# Substitutions in an antibody Fv against an excisionase family DNA binding protein

The target is an excisionase family DNA binding protein from Desulfurobacteriaceae, possibly a single domain of it: MPKELFNVKVYSVKEIARLLGKSESTIRRYIYDGQLGAIQIGREYLIPESELFAFIKKNQTKPNIWR

The starting binder is an antibody Fv: VH: EVQLVESGGGLVQPGGSLRLSCAASGFTFSSYNMSWVRQAPGKGLEWVSVIRINGNIDYADSVKGRFTISRHNSKNTLYLQMNSLRAEDTAVYYCARDTEGFDVWGQGTTVTVSS VL: DIVMTQSPSFLSASVGDRVTITCRASQGINDDLAWYQQKPGKAPKLLIYAADKLQSGVPSRFSGSGSGTEFTLTISSLQPEDFATYYCQQYTLRLPHTFGQGTKLEIK

Folding the sequences together gives this model.
């Protein structure tokens, strides 16, 4: 279940992994690579909903090009 | 074949400078995070620095402010500028492809800091 | 920093033996754990990543297990070419990446 921080939904690595159908290690790799933004609080990483949407938008397939 | 080849090591006095290079081949260099890892004589492994695909950089505390990692993606080359060298920087320096662990290593280049 | 502690530091064994090396992390690292083999004068070679996944080209006699804070590397039947120093390494998001102190595996 995602949580709210200052009225912003945040997700754990486990929650993002479930949502994207990926392993937790893959999600940690996306964070390490700088592809997915996260907030570190202590030993935990939390992903704001805006960062998840930005990640999804960056990874959208391109439309067909007829030119 | 995937290959990393370091160069630029040598003997240098304390306080001196060296620039290490690492030539990459056999893979799309710009798509990988790259790290430097060092090993002092008879000792274990110590991570030194990483430069990520998005350009973000991190350093081990022992080298912050003295070492600068950089990359030139069109030349498939990773660099480590080492300034204000100390005796404790004496080591074999490896460049490594930084994935889930370090899956590709160069042969290493030796840096000796001695009076 | 996350301290990685290997056990034992030295291990003497015969060809054909089953050997086990343990690595403990001072904090939870999930499965972000790699094992390396290093022979004298050579660079380390990745054996295991993600705690239990075998790197391409590594013989199946090598296996890894564990999660969280305790991990093992097992060689099911020791071969002459396996005498080397072995390192564990954590690669969690919290830098620096840190290595165990090493385990030297010697011929008995």
């Amino acid at each position: 279940m995602p949580k709210e921080l200052f009225n912003v939904k945040v997700y754990s690595v486990k929650e993002i992994a479930r949502l994207l159908g990926k392993s937790e290690s893959t999600i940690r790799r996306y964070i390490y690579d700088g592809q997915l933004g996260a907030i570190q609080i202590g030993r935990e990483y939390l992903i704001p909903e805006s960062e998840l949407f930005a990640f999804i938008k960056k990874n959208q397939t391109k439309p067909n090009i007829w030119r | 074949e995937v290959q990393l080849v370091e160069s630029g090591g040598g003997l240098v006095q304390p306080g001196g400078s060296l620039r290490l290079s690492c030539a990459a081949s056999g893979f799309t260099f710009s798509s990988y995070n790259m790290s430097w890892v060092r090993q002092a004589p008879g000792k274990g492994l110590e991570w030194v620095s990483v430069i990520r695909i998005n350009g973000n950089i991190d350093y081990a505390d022992s080298v912050k402010g003295r070492f600068t990692i950089s990359r030139h993606n069109s030349k498939n080359t990773l660099y480590l500028q080492m300034n204000s060298l100390r005796a404790e920087d004496t080591a074999v320096y490896y460049c490594a492809r930084d994935t889930e662990g370090f899956d590709v290593w160069g042969q290493g280049t030796t840096v000796t800091v001695s009076s | 920093d996350i301290v990685m502690t290997q056990s034992p530091s030295f291990l003497s064994a015969s060809v054909g033996d089953r050997v086990t090396i343990t690595c403990r992390a001072s904090q939870g690292i999930n499965d972000d754990l790699a094992w390396y083999q290093q022979k004298p004068g050579k660079a380390p070679k990745l054996l295991i990543y993600a705690a239990d996944k075998l790197q391409s080209g590594v013989p199946s006699r090598f296996s890894g297990s564990g999660s969280g804070t305790e991990f093992t590397l097992t060689i099911s039947s020791l071969q002459p070419e396996d005498f080397a120093t072995y390192y564990c390494q954590q690669y969690t998001l919290r830098l620096p990446h840190t290595f165990g102190q090493g385990t030297k595996l010697e011929i008995k």

The site centers on a helical stretch of the target that includes S25, T26, R28, R29, I31, Y32 and D33. Around it lie Y45, on a strand, and the loop residues G34, Q35, R43 and W66. In the starting model, the VL loops face target R28 and R43, the VH loops reach R29 and D33, and both chains meet Y32.

Binder residues are labeled VH or VL and numbered sequentially along each chain, without an antibody numbering scheme. Each mutant is built on and compared with the template, meaning the best design so far. All structures and effects here come from computation, and none was measured by experiment.

## 1. VH N33->Q and VL L95->F

Combining VH N33->Q in CDR-H1 with VL L95->F in CDR-L3 gives a large predicted loss. In the template, VH N33 hydrogen-bonds to target D33, while VL L95 only grazes target Y32. The mutant cannot be placed reliably on the target, so its contacts are unknown. Both side chains grow and might crowd the interface, but either could be responsible. The template stays.

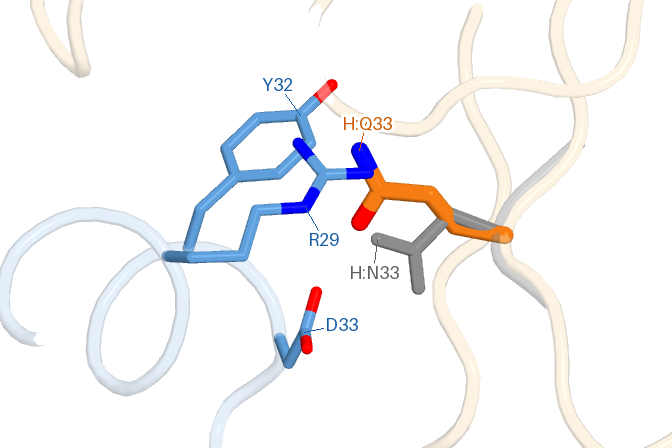
VH N33->Q, laid onto the template's pose near target R29, Y32 and D33, with the old side chain in gray, the new one in orange and target residues in blue. Only one of the repeated predictions is pictured each time, with dashes for its possible hydrogen bonds; the text follows the consensus of the predictions, so the two can differ.

## 2. VH N33->T

On its own, VH N33->T yields a predicted gain. Threonine's hydroxyl keeps the hydrogen bond to target D33 that the amide made. CDR-H2 also picks up contacts: VH R52 and I53 now rest against target D33, and VH N54 against target G34. The compact side chain may let this neighboring loop settle closer. This mutant becomes the template.

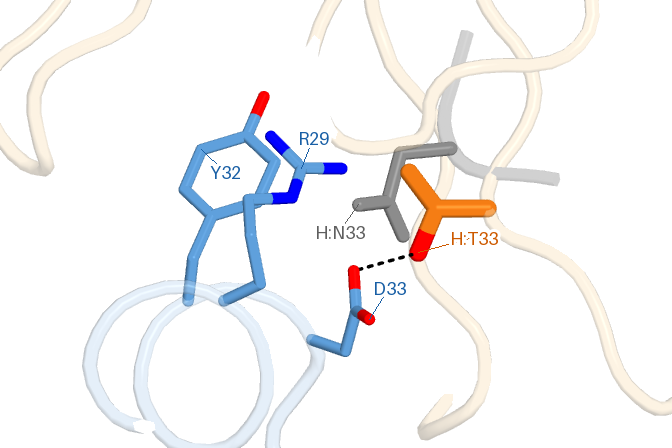
VH N33->T with target R29, Y32 and D33.

## 3. VL L93->M

The prediction is essentially unchanged by VL L93->M. Leucine at this CDR-L3 position nestles among target R28, I31, Y32 and Y45, and methionine reaches the same residues. This largely hydrophobic patch seems to accept either greasy side chain of similar size. The template keeps leucine.

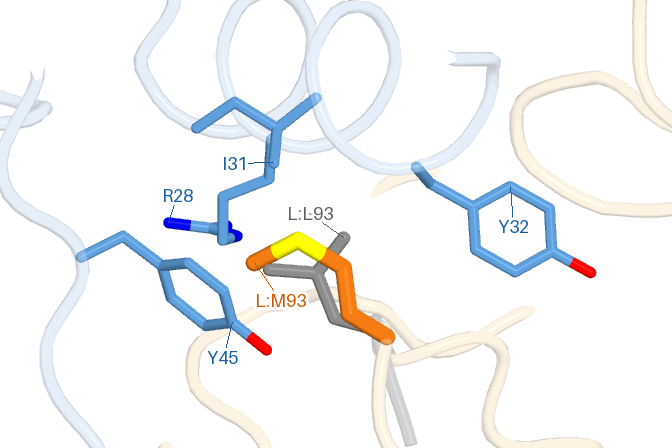
VL L93->M with target R28, I31, Y32 and Y45.

## 4. VH E100->M and VL N30->Y

A predicted gain follows from pairing VH E100->M in CDR-H3 with VL N30->Y in CDR-L1. The glutamate hydrogen-bonds to target S25 and T26 and lies against R29. Methionine gives up those bonds for nonpolar contact across the same stretch, which may avoid the cost of stripping water from a carboxylate. VL Y30 leans on target R28, as the asparagine did. Neither substitution can be credited alone, and both enter the template.

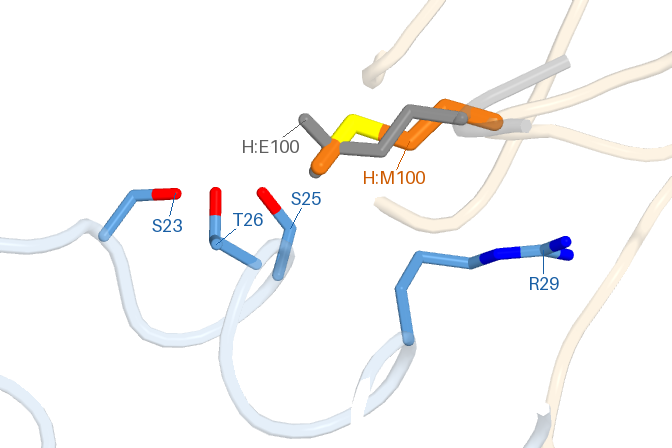
VH E100->M with target S23, S25, T26 and R29.

## 5. VL Y91->R

VL Y91->R, in CDR-L3, produces a predicted gain. The tyrosine makes only glancing contact with target R29, and the arginine puts a positive charge near that already positive side chain. Meanwhile, VH D98 and VL H97 lose their hydrogen bonds to target Y32. These changes would ordinarily look unfavorable, so the contacts do not explain the result. VL R91 is carried forward.

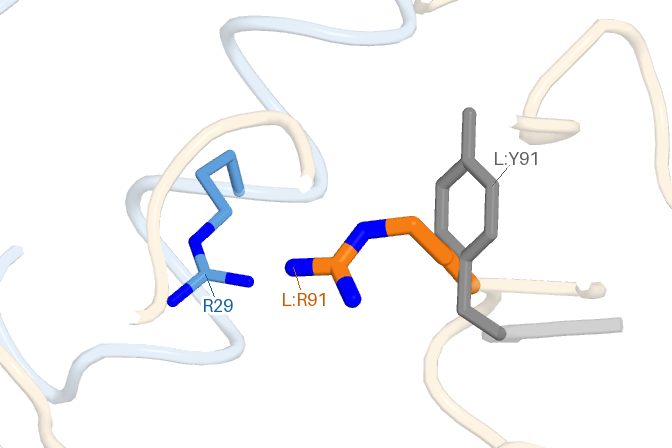
VL Y91->R with target R29.

## 6. VH V50->L

With VH V50->L in CDR-H2, the predicted loss is large. Valine just brushes target Y32, whereas leucine presses against it, and the hydrogen bonds from VH D98 and VL H97 to that tyrosine return. However, VH R52 and VL L95 no longer rest on target Y32, and VL L93 slips off target R28. The extra bulk plausibly disturbs the fit around the ring, at a cost the restored bonds cannot repay. Valine stays.

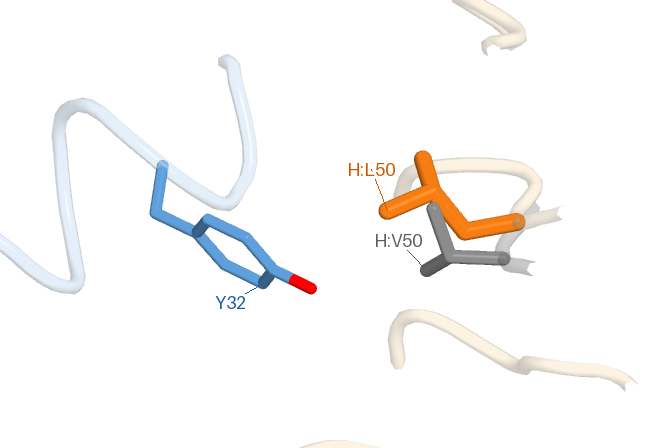
VH V50->L with target Y32.

## 7. VL D32->R

Reversing a charge in CDR-L1 with VL D32->R brings a large predicted loss. The aspartate sits against target R28 and forms a salt bridge with it. No dependable pose emerges for the mutant. A likely reason is that it removes this attraction and sets a long, positive side chain opposite the target's arginine. The template is unchanged.

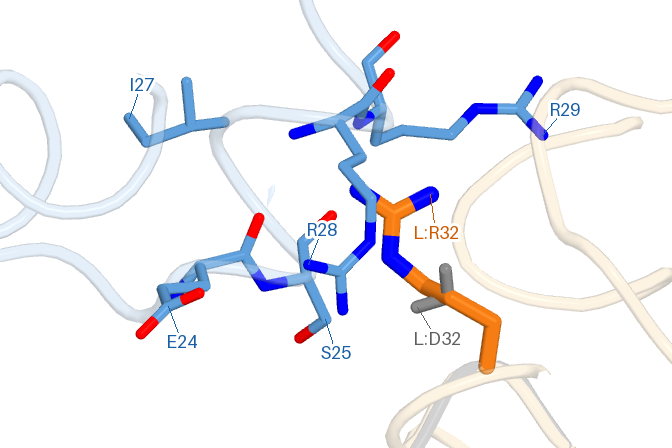
VL D32->R, laid onto the template's pose near target E24, S25, I27, R28 and R29.

## 8. VH R52->M and VL D32->S

Together, VH R52->M and VL D32->S cause a large predicted loss. VH R52, in CDR-H2, hydrogen-bonds to the backbone of target Y32 and lies along Y32 and D33. Methionine cannot donate that bond and retains only the contact with Y32. On VL, serine gives up the salt bridge to target R28 and merely skims S25.

The two effects cannot be separated, although the result agrees with mutant 7 in suggesting that VL D32 matters. Neither substitution is kept.

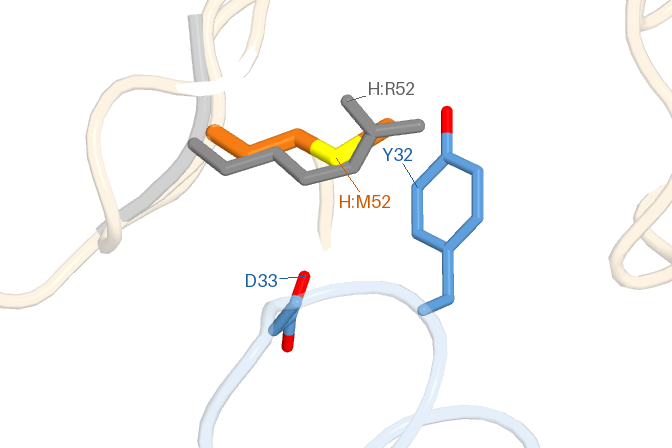
VH R52->M with target Y32 and D33.

## 9. VL L93->S

Shrinking the side chain with VL L93->S leads to a predicted loss. Serine forms a hydrogen bond to target Y45 but gives up leucine's snug fit against R28, I31, Y32 and Y45. Since methionine was tolerated here, the patch appears to need nonpolar bulk more than a polar partner. Leucine remains.

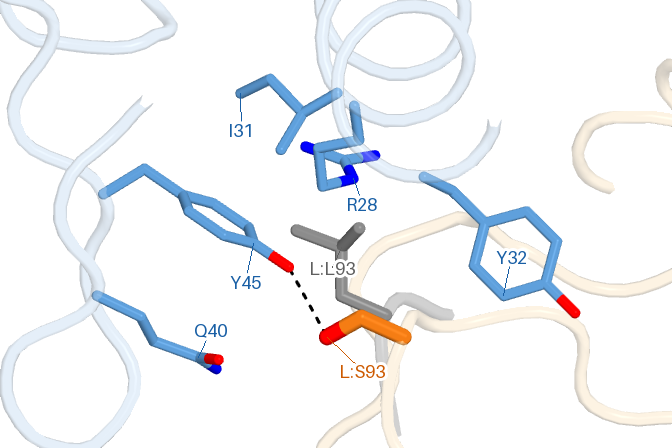
VL L93->S with target R28, I31, Y32, Q40 and Y45.

## 10. VL Y30->K

VL Y30->K makes no appreciable difference to the prediction. Lysine lies against target R28 as tyrosine does, despite bringing a like charge close. Its flexible chain may keep the contact while leaving the charged tip in water. Compare mutant 7: within one loop, a positive charge is tolerated at VL position 30 and costly at VL position 32. Tyrosine is retained.

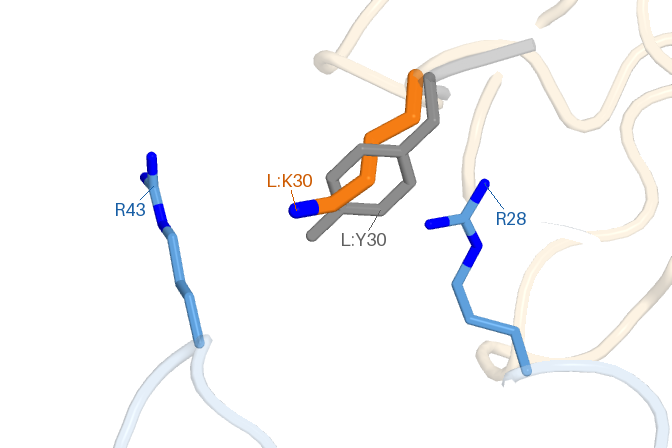
VL Y30->K with target R28 and R43.

## 11. VL H97->Y

A large predicted loss comes with VL H97->Y in CDR-L3. Histidine rests against target Y32. Tyrosine preserves that contact and adds hydrogen bonds to target R29 and Y32, so the contacts alone do not account for the outcome. The larger ring may strain the fit, as was suspected for VH L50 beside the same target tyrosine. The template keeps histidine.

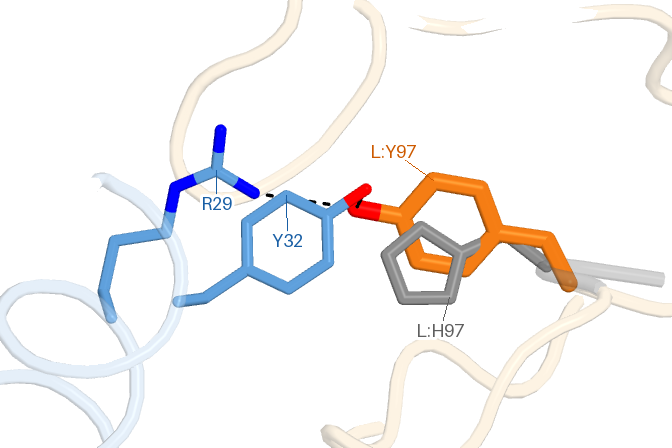
VL H97->Y with target R29 and Y32.

## 12. VL Y30->Q

After VL Y30->Q, the prediction holds about level. Glutamine maintains tyrosine's contact with target R28 and adds a hydrogen bond to it. Such a bond may be worth little if it simply replaces one to water. The substitution is not adopted.

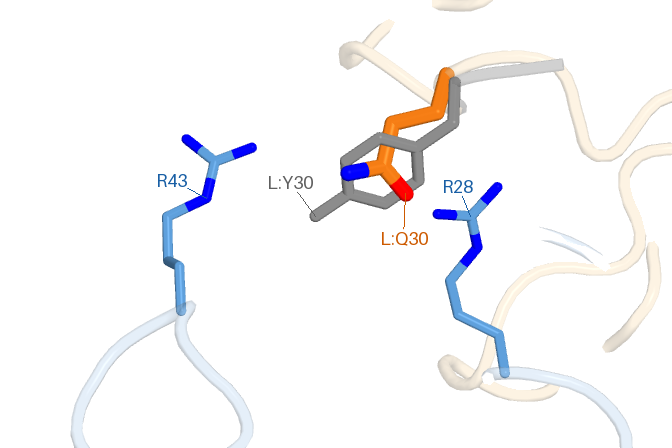
VL Y30->Q with target R28 and R43.

## 13. VH Y32->F

VH Y32->F, in CDR-H1, is neutral in the prediction. Neither the binder's tyrosine nor the phenylalanine makes lasting contact with the target, so removing the hydroxyl presumably takes nothing from the interface. The template stays as it is.

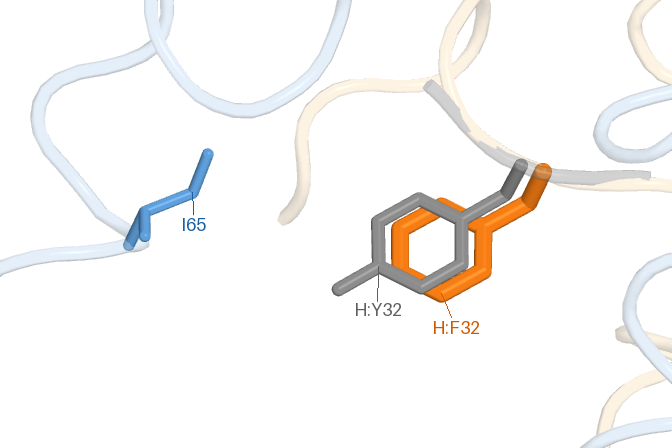
VH Y32->F with target I65.

## 14. VL Y30->L

Neither a predicted gain nor a loss results from VL Y30->L. Leucine takes over the contact with target R28, although VL D32 no longer fits as closely against that arginine. Tyrosine, lysine, glutamine and leucine all fare alike here, which suggests that this position has little chemical preference. Tyrosine stays.

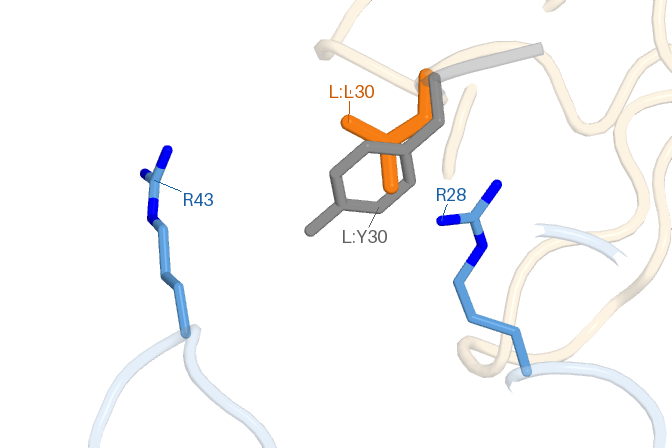
VL Y30->L with target R28 and R43.

## 15. VL L95->Y

The outcome of VL L95->Y is a predicted loss. In the current template, this CDR-L3 leucine sits against target Y32, while its replacement has no stable contact with the target. The bigger, more rigid side chain probably cannot occupy the same space. That would also fit mutant 1, although its phenylalanine was never tested alone. Leucine is kept.

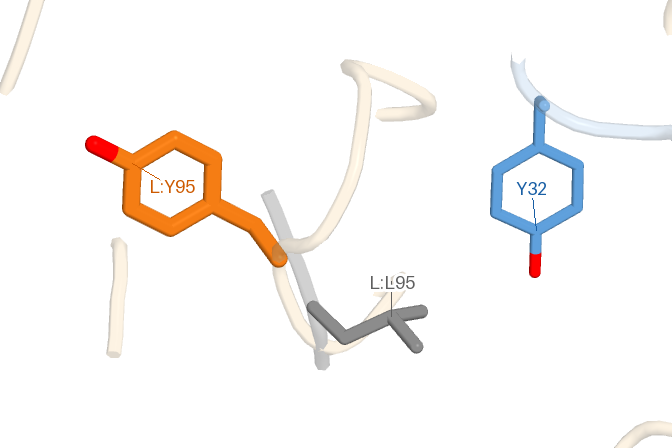
VL L95->Y with target Y32.

## 16. VH N54->P and VL L93->F

Making VH N54->P in CDR-H2 alongside VL L93->F results in a predicted loss. Proline still touches target G34, and phenylalanine meets target R28, I31, Y32 and Y45 just as leucine does. The contacts therefore offer no explanation. Proline could constrain its loop, or the aromatic ring could fit less comfortably, and the pair cannot tell us which. Neither is carried forward.

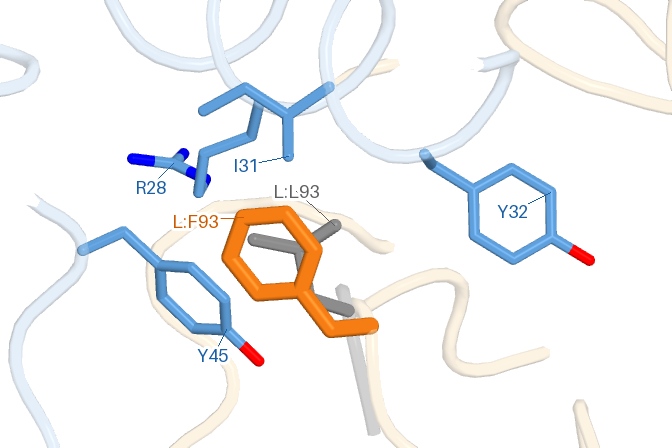
VL L93->F with target R28, I31, Y32 and Y45.

## The final design

The best design overall is mutant 5, which carries VH N33->T, VH E100->M, VL N30->Y and VL Y91->R: VH: EVQLVESGGGLVQPGGSLRLSCAASGFTFSSYTMSWVRQAPGKGLEWVSVIRINGNIDYADSVKGRFTISRHNSKNTLYLQMNSLRAEDTAVYYCARDTMGFDVWGQGTTVTVSS VL: DIVMTQSPSFLSASVGDRVTITCRASQGIYDDLAWYQQKPGKAPKLLIYAADKLQSGVPSRFSGSGSGTEFTLTISSLQPEDFATYYCQQRTLRLPHTFGQGTKLEIK

It shows a large predicted gain over the starting Fv, and its interface is modeled with confidence.

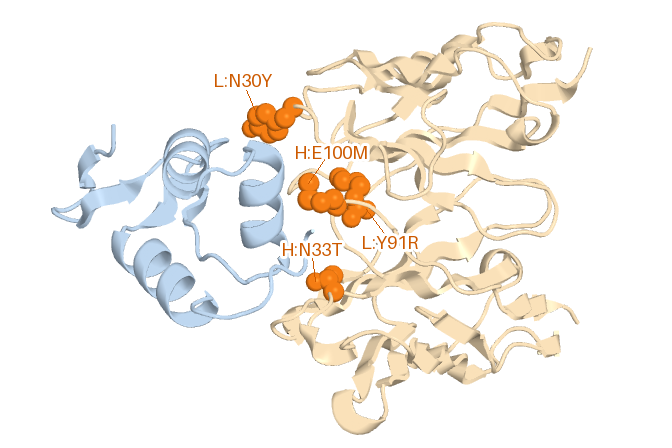
The whole final complex, with the target in pale blue, the binder in pale orange and the side chains that differ from the start as orange spheres.

## What this target wants from a binder

The predictions favor acidic partners for the target's helical arginines. VL D31 and D32 form salt bridges with R28, and VH D98 forms one with R29, though only VL D32 was varied. Charge alone is an incomplete guide, since VL R91 is favored near target R29 for reasons that remain unclear.

They also favor a medium-sized hydrophobic side chain, leucine or methionine, at VL position 93, against target R28, I31, Y32 and Y45. Around target Y32, the preferred set is VH V50, VL L95 and VL H97, with VH R52 bonding to the backbone. Target D33 is best matched by the small, polar VH T33. VH M100 covers target S25, T26 and R29, although its benefit was never isolated. VL position 30 accepts varied side chains, and VH position 32 tolerates phenylalanine.

The modeled outcomes argue against removing or reversing the charge at VL D32, putting a small polar residue at VL position 93, or enlarging the side chains around target Y32. Added hydrogen bonds are not enough to secure a predicted gain here, and preserving the fit around that tyrosine appears to matter more.